Changes to a minibinder against an isochorismatase-like protein

The target was an isochorismatase-like domain-containing protein from Alicyclobacillaceae, possibly a single domain of it.

Target sequence: MKKALIITDIQSDFLGNMDYIYPLCQKYLDKAGDSYDLVILTHWKHEENENENTLLLQHKKATVIEKRGYSALTDEVKQLLQENNIETVHLGGIDSDMAVMATMYSLLDAGYKVQVLEGLLASYSTRNWESTTIMRFVLGDDNVLQVGGDRVWM

The binder, a 91-residue miniprotein, began as: QRRRFDEFLRDIRFFKKTFPPRGEIDRLFDEFIERFERRLERGNYTFSELRRLFDKFMRALRANDLSEDQEKVRDKIYNAFQRLFFEIYFE

Predicted complex (target, then binder):
């Protein structure tokens, strides 16, 4: 079963009040990134950052995809997912109510199984809980994954 | 680990101060904190049990009329819970 990880738009020009999400996403990449068949990091390019590398996340397996819109499912990403026979996409990044949400719907429309990594989401507009509530309704509770939720505690 | 849970509850108590004392919301905070602490003290908790307590608390908060600023605090509470379990996972 082939899995891809897509993390959207963790870039210094977008973080604002969400700066806490960068180290969380980077830790996840460091620990779990090698387990994916494909790792995609998106970088939203616009006129103000055209000549700057504002993307913060790094991983040896990562393919960086530039985009100028909300959905990460560009023609380039579609081709990568197909070439790698990806069946399931794990999704994180910012904003949960914007780029992440658009990407989720695009992937569903394209026929992929989507699982959102709840701990790797943030929302500048402070709507992270609302966003993940919608995602649970759309995807089903079993497809909104809690990072750290699979351990048995004493 | 228990240190991280104690830090989380301290944050919850801090967030509680943004709401009127002695009201329905104040009571919801106190009930959540007490039940969460009781689970931790027993030592036989699971993520699912703690998540269910938290989800009930969040739903109860949503059932109340909150100002825009109070909704932002509710989101911070949600994010604090997510961060707690993420950090424990990577310890």

The target's site combined helical residues, including Y20, L24, K27, Y28, K31 and much of R127 to R136, with loops at E118 to L120, T126 and Q146 to M154. The binder faced it mainly with helices 3 and 4. All structures and binding effects here were computed, not measured. Every change was in the binder, and each mutant was built on and compared with the best so far, called the working design.

1. The prediction for Y78H/Y89L was a loss of binding. In helix 4, histidine 78 kept tyrosine's hydrogen bond to target E118 but lost its contact with T132. Leucine 89 touched target Q146 and G148, giving up V147 and R151. Either smaller side chain may have covered the surface less well.

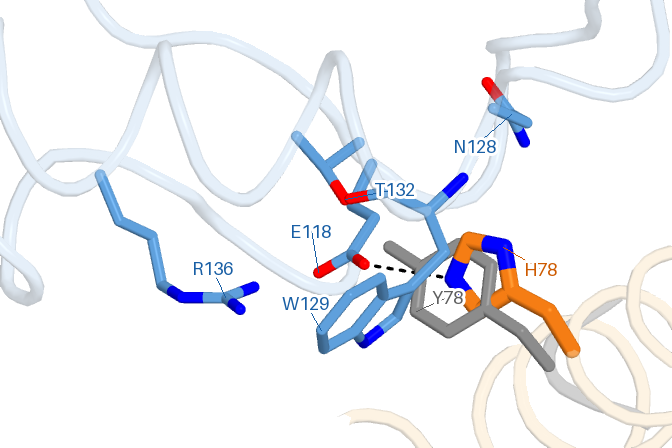
Y78H beside target E118, N128, W129, T132 and R136, with the old side chain gray, the new one orange and target residues blue. The close-ups each come from a single predicted structure, whose polar contacts are dashed; the discussion ignores those that don't recur across predictions.

2. E71I/I88M was modelled as affinity-enhancing and became the working design. E71, in helix 4, had sat near target E130, like charge against like, whereas isoleucine only grazed R127. Position 88 lost its packing on target W153. Relief of repulsion was the likelier explanation, though neither change was tested alone.

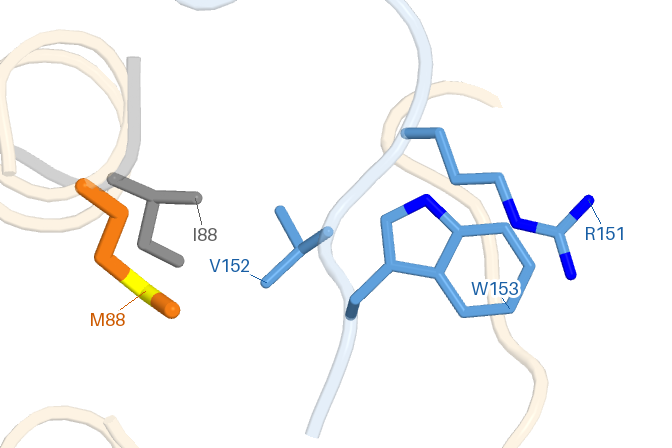
I88M beside target R151, V152 and W153.

3. The predicted affinity of R51S/Q82R sank far below the working design's, and no reliable complex emerged. R51 in helix 3 had formed a salt bridge with target E118, Q82 in helix 4 had hydrogen-bonded to it, and both had bonded to Q146. Serine was probably too short to substitute, and arginine may have crowded position 82.

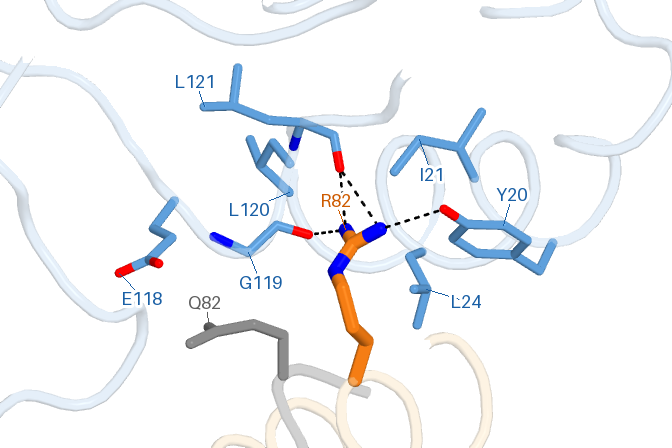
Q82R beside target Y20, L24 and E118 to L121.

4. R51Y/R83E decreased the computed affinity. Tyrosine 51 hydrogen-bonded to target R136, removing a like-charge pairing, but surrendered the links to E118 and Q146. Position 83, in helix 4, had brushed target Y20 and L24 and now made no lasting contact. A new salt bridge from binder E87 to target K27 apparently could not compensate.

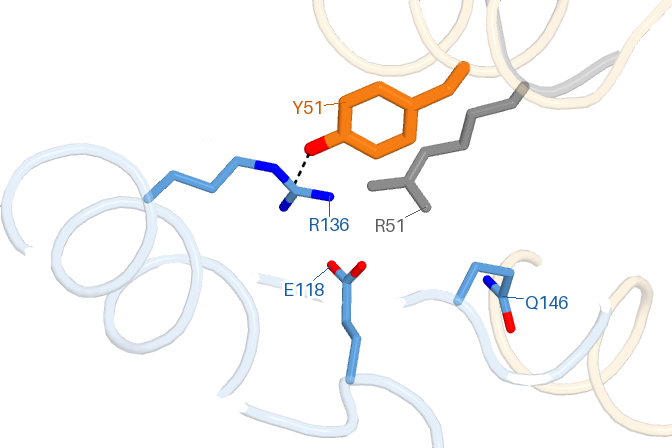
R51Y beside target E118, R136 and Q146.

5. For Q1N/F47L, the prediction was essentially no change. In the working design, Q1 only skimmed target W153, and F47, in helix 3, only skimmed G149 to R151. Neither replacement held a contact, but there had been little to lose.

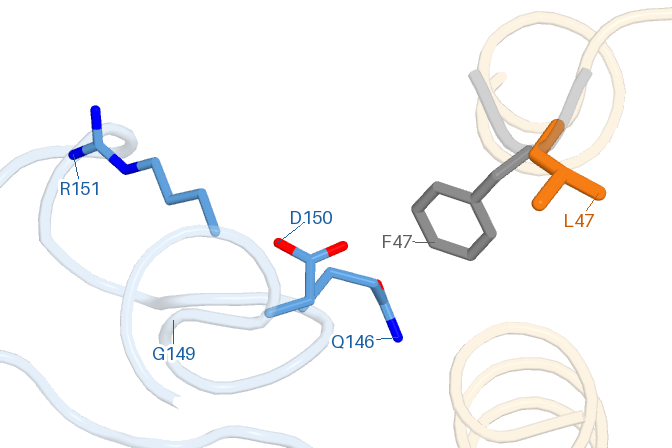
F47L beside target Q146, G149, D150 and R151.

6. Y45F/Q82N/F85M was roughly affinity-neutral in the model and was not kept. Loop residue 45, previously in slight contact, packed on target W153, and the backbones of binder residues 44 and 45 hydrogen-bonded to that residue's backbone. Methionine 85 packed on target Q146, but the shorter asparagine 82 lost glutamine's hydrogen bonds to E118 and Q146. Gains and losses may have cancelled.

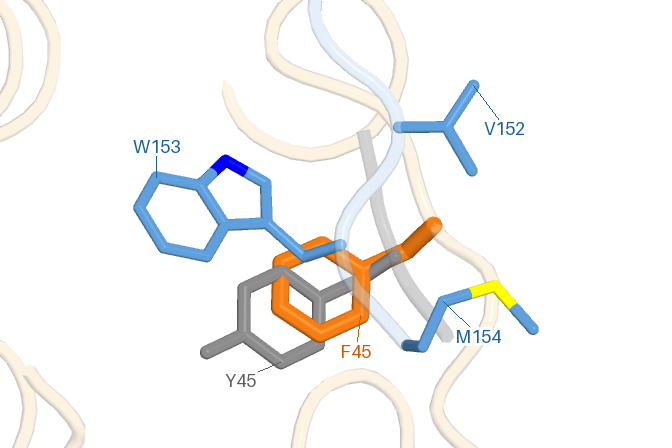
Y45F beside target V152, W153 and M154.

7. With Y45F/R83V, expected affinity rose above the working design's, and both changes were carried forward. The packing and backbone pairing with target W153 reappeared, this time with Q82 intact. Valine 83 packed on target Y20, which arginine had only brushed. A compact nonpolar group plausibly suited that ring, though the credit could not be divided.

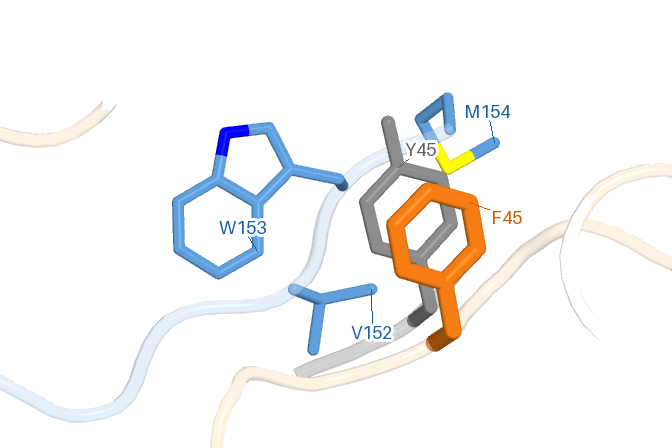
Y45F beside target V152, W153 and M154.

8. F47E/F85M left the computed affinity about the same and was set aside. Both phenylalanines had by now packed on target Q146 and W153. Glutamate 47 merely grazed that loop, and methionine 85 made no stable contact. New contacts from binder R51 to target Q146 and binder Y89 to target R151 perhaps made up the difference.

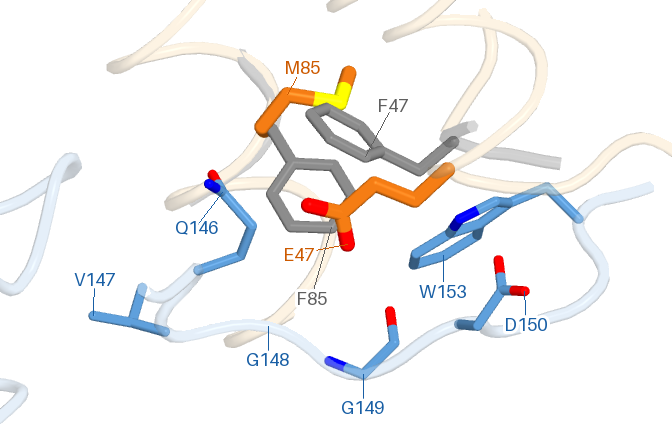
F47E/F85M beside target Q146 to D150 and W153.

9. The predicted result of D55E/R62K, both in helix 3, was weaker binding. Position 55 had no persistent target contact either way, and lysine 62 packed on target W129 as arginine had. The local contacts did not explain the drop, although binder R51 lost its salt bridge to target E118.

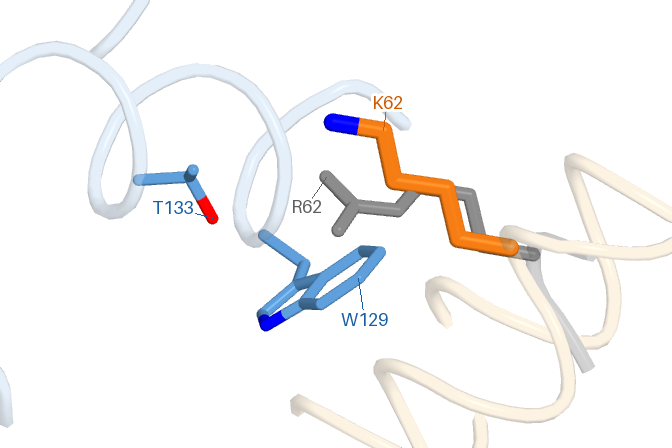
R62K beside target W129 and T133.

10. S48Y/R62T/F86W enhanced the modelled affinity and became the working design. Tryptophan 86, in helix 4, kept most of phenylalanine's nonpolar packing, reached target G119 and hydrogen-bonded to the E118 backbone, which a phenylalanine ring cannot do. Tyrosine 48, in helix 3, traded hydrogen bonds to target D150 for packing on G149 and D150 and backbone pairing with G149. Threonine 62 still touched target W129. Positions 48 and 86 seemed the likeliest contributors.

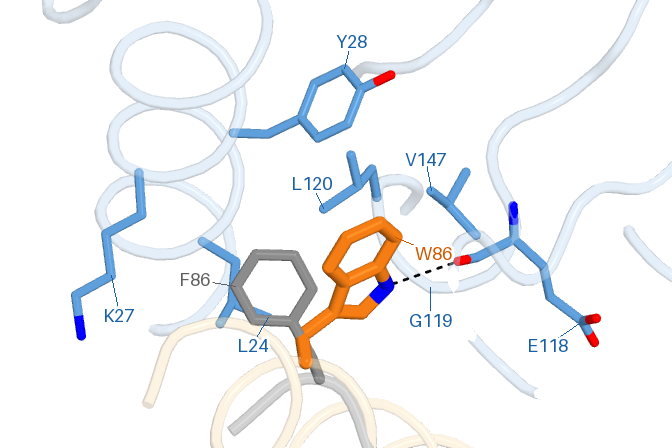
F86W beside target L24, K27, Y28, E118, G119, L120 and V147.

11. The affinity of F45S/F47L was predicted to fall below the working design's. Serine 45 retained the backbone bond to target W153 but no longer packed on it, while leucine 47 lost target Q146 and W153. Since mutants 5 and 8 had tolerated replacing F47, the missing ring at 45 was the stronger suspect.

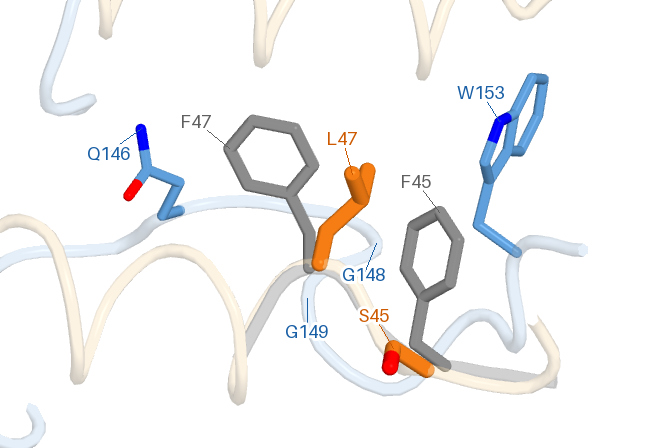
F45S/F47L beside target Q146, G148, G149 and W153.

12. Y48S/Y89F lowered the expected affinity. Serine 48 returned to hydrogen-bonding with target D150, and binder residues 47 and 48 lost their backbone pairing with G149. Phenylalanine 89 only grazed the loop, where tyrosine had packed on target K31, V147 and G148. Binder W86 also lost its backbone bond to target E118. Either change could have loosened the fit.

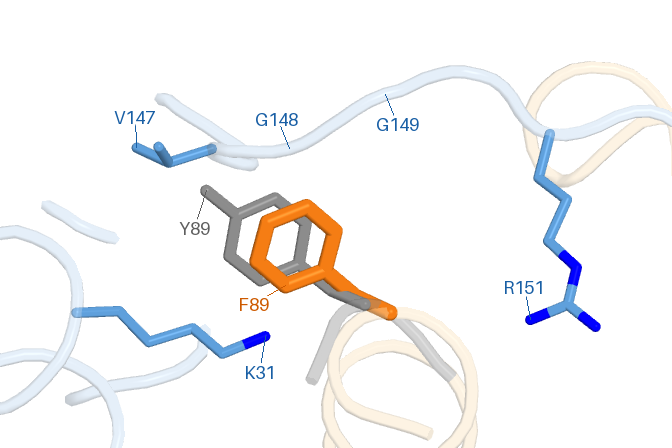
Y89F beside target K31, V147, G148, G149 and R151.

13. For D75N/Y78R, the prediction was a large loss, with no trustworthy binding geometry. In helix 4, D75 had hydrogen-bonded to the backbone of target N128 and W129, while Y78 had packed on both and bonded to E118 and T132. A carboxylate accepts hydrogen bonds from backbone NH groups especially well, so even asparagine might have fallen short, and arginine lacked tyrosine's ring.

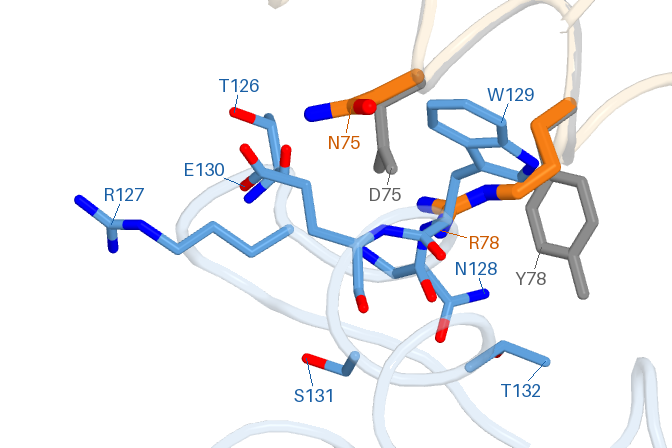
D75N/Y78R laid onto the earlier design's pose, beside target T126 to T132.

14. D75Y/Y78I was computed to be strongly affinity-reducing, and the binder could not be placed with certainty. Tyrosine was probably too bulky for aspartate's spot against target T126 to W129, and isoleucine could not supply Y78's hydrogen bonds. With mutant 13, this marked the pair as important without separating their roles.

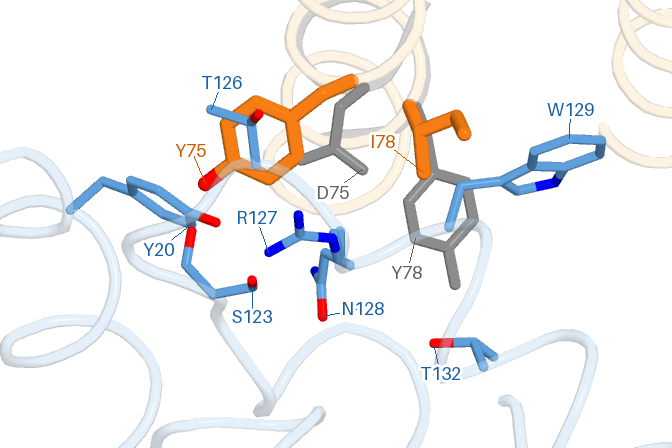
D75Y/Y78I laid onto the earlier design's pose, beside target Y20, S123, T126 to W129 and T132.

15. N44P/Y48L raised the predicted affinity above the working design's, and both changes were kept. Leucine 48 preserved tyrosine's contacts with target G149 and D150, so a ring seemed unnecessary there. Proline 44 gave up the backbone bond to target W153, and binder Q82 lost its hydrogen bond to target E118. The contacts did not account for the gain; proline may have stiffened the loop.

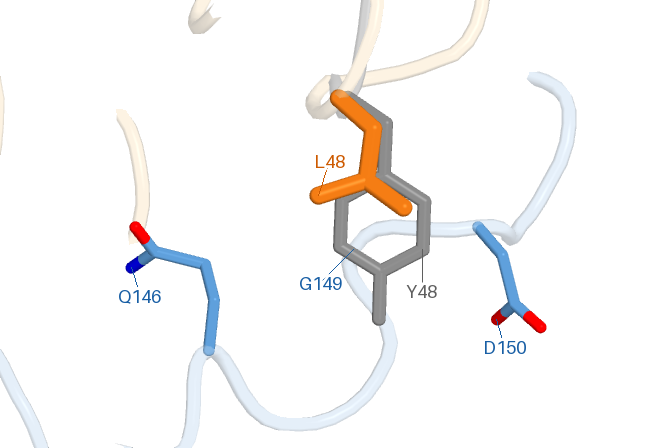
Y48L beside target Q146, G149 and D150.

16. F47E/Q82N/W86F decreased the modelled affinity. Glutamate 47 lost its packing and backbone pairing on the target's G149 loop, and asparagine 82 no longer bonded to Q146. Phenylalanine 86 regained target K27 but lost Y28, G119, L120 and the E118 backbone. The other two changes had each appeared in neutral mutants, which pointed tentatively to position 86.

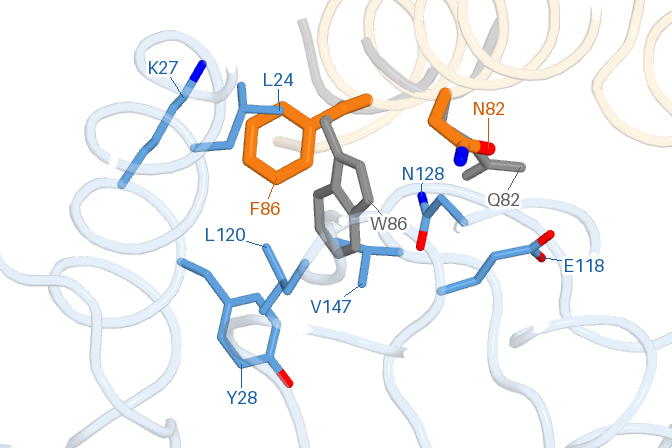
Q82N/W86F beside target L24, K27, Y28, E118, L120, N128 and V147.

17. The prediction for D55E/W86F was a large loss. Phenylalanine 86 shed the same contacts as in mutant 16, and binder F45 came away from target W153. Position 55 still made no lasting contact, yet both mutants carrying D55E had fared worse, so the tryptophan's removal could not take all the blame.

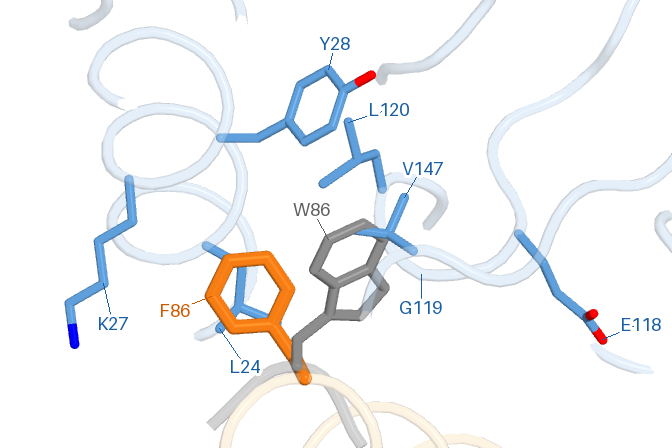
W86F beside target L24, K27, Y28, E118, G119, L120 and V147.

The best design overall was mutant 15, carrying N44P/Y45F/S48L/R62T/E71I/R83V/F86W/I88M relative to the start. It was predicted to bind far better than the starting design, with a confidently modelled interface.

Final sequence: QRRRFDEFLRDIRFFKKTFPPRGEIDRLFDEFIERFERRLERGPFTFLELRRLFDKFMRALTANDLSEDQIKVRDKIYNAFQVLFWEMYFE

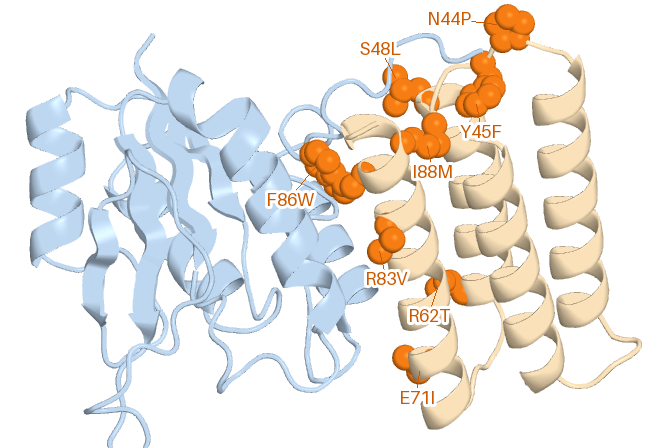
The final complex, with the target pale blue, the binder pale orange and side chains that differ from the start as orange spheres.

Taken together, the predictions favored a polar core on the binder: aspartate 75 against the backbone of target N128 and W129, tyrosine 78 between target E118 and W129, and arginine 51 reaching target E118 and Q146. Glutamine 82 supported this core, though asparagine was tolerated once.

Around it, they favored nonpolar and aromatic packing: tryptophan 86 on the target's L24, Y28, L120 and V147 patch, valine 83 on target Y20, and tyrosine 89 and phenylalanine 90 near target K31. Along the target's terminal loop, they favored phenylalanine 45 on W153 and a sizeable side chain such as leucine at 48, backed by backbone pairing. Binder positions 47 and 85 were more forgiving.

The predictions argued against replacing binder R51, D75 or Y78, shrinking 45, 86 or 89, lengthening D55, or leaving an acid at 71 near target E130. Because changes always came in groups, each of these preferences remained an inference.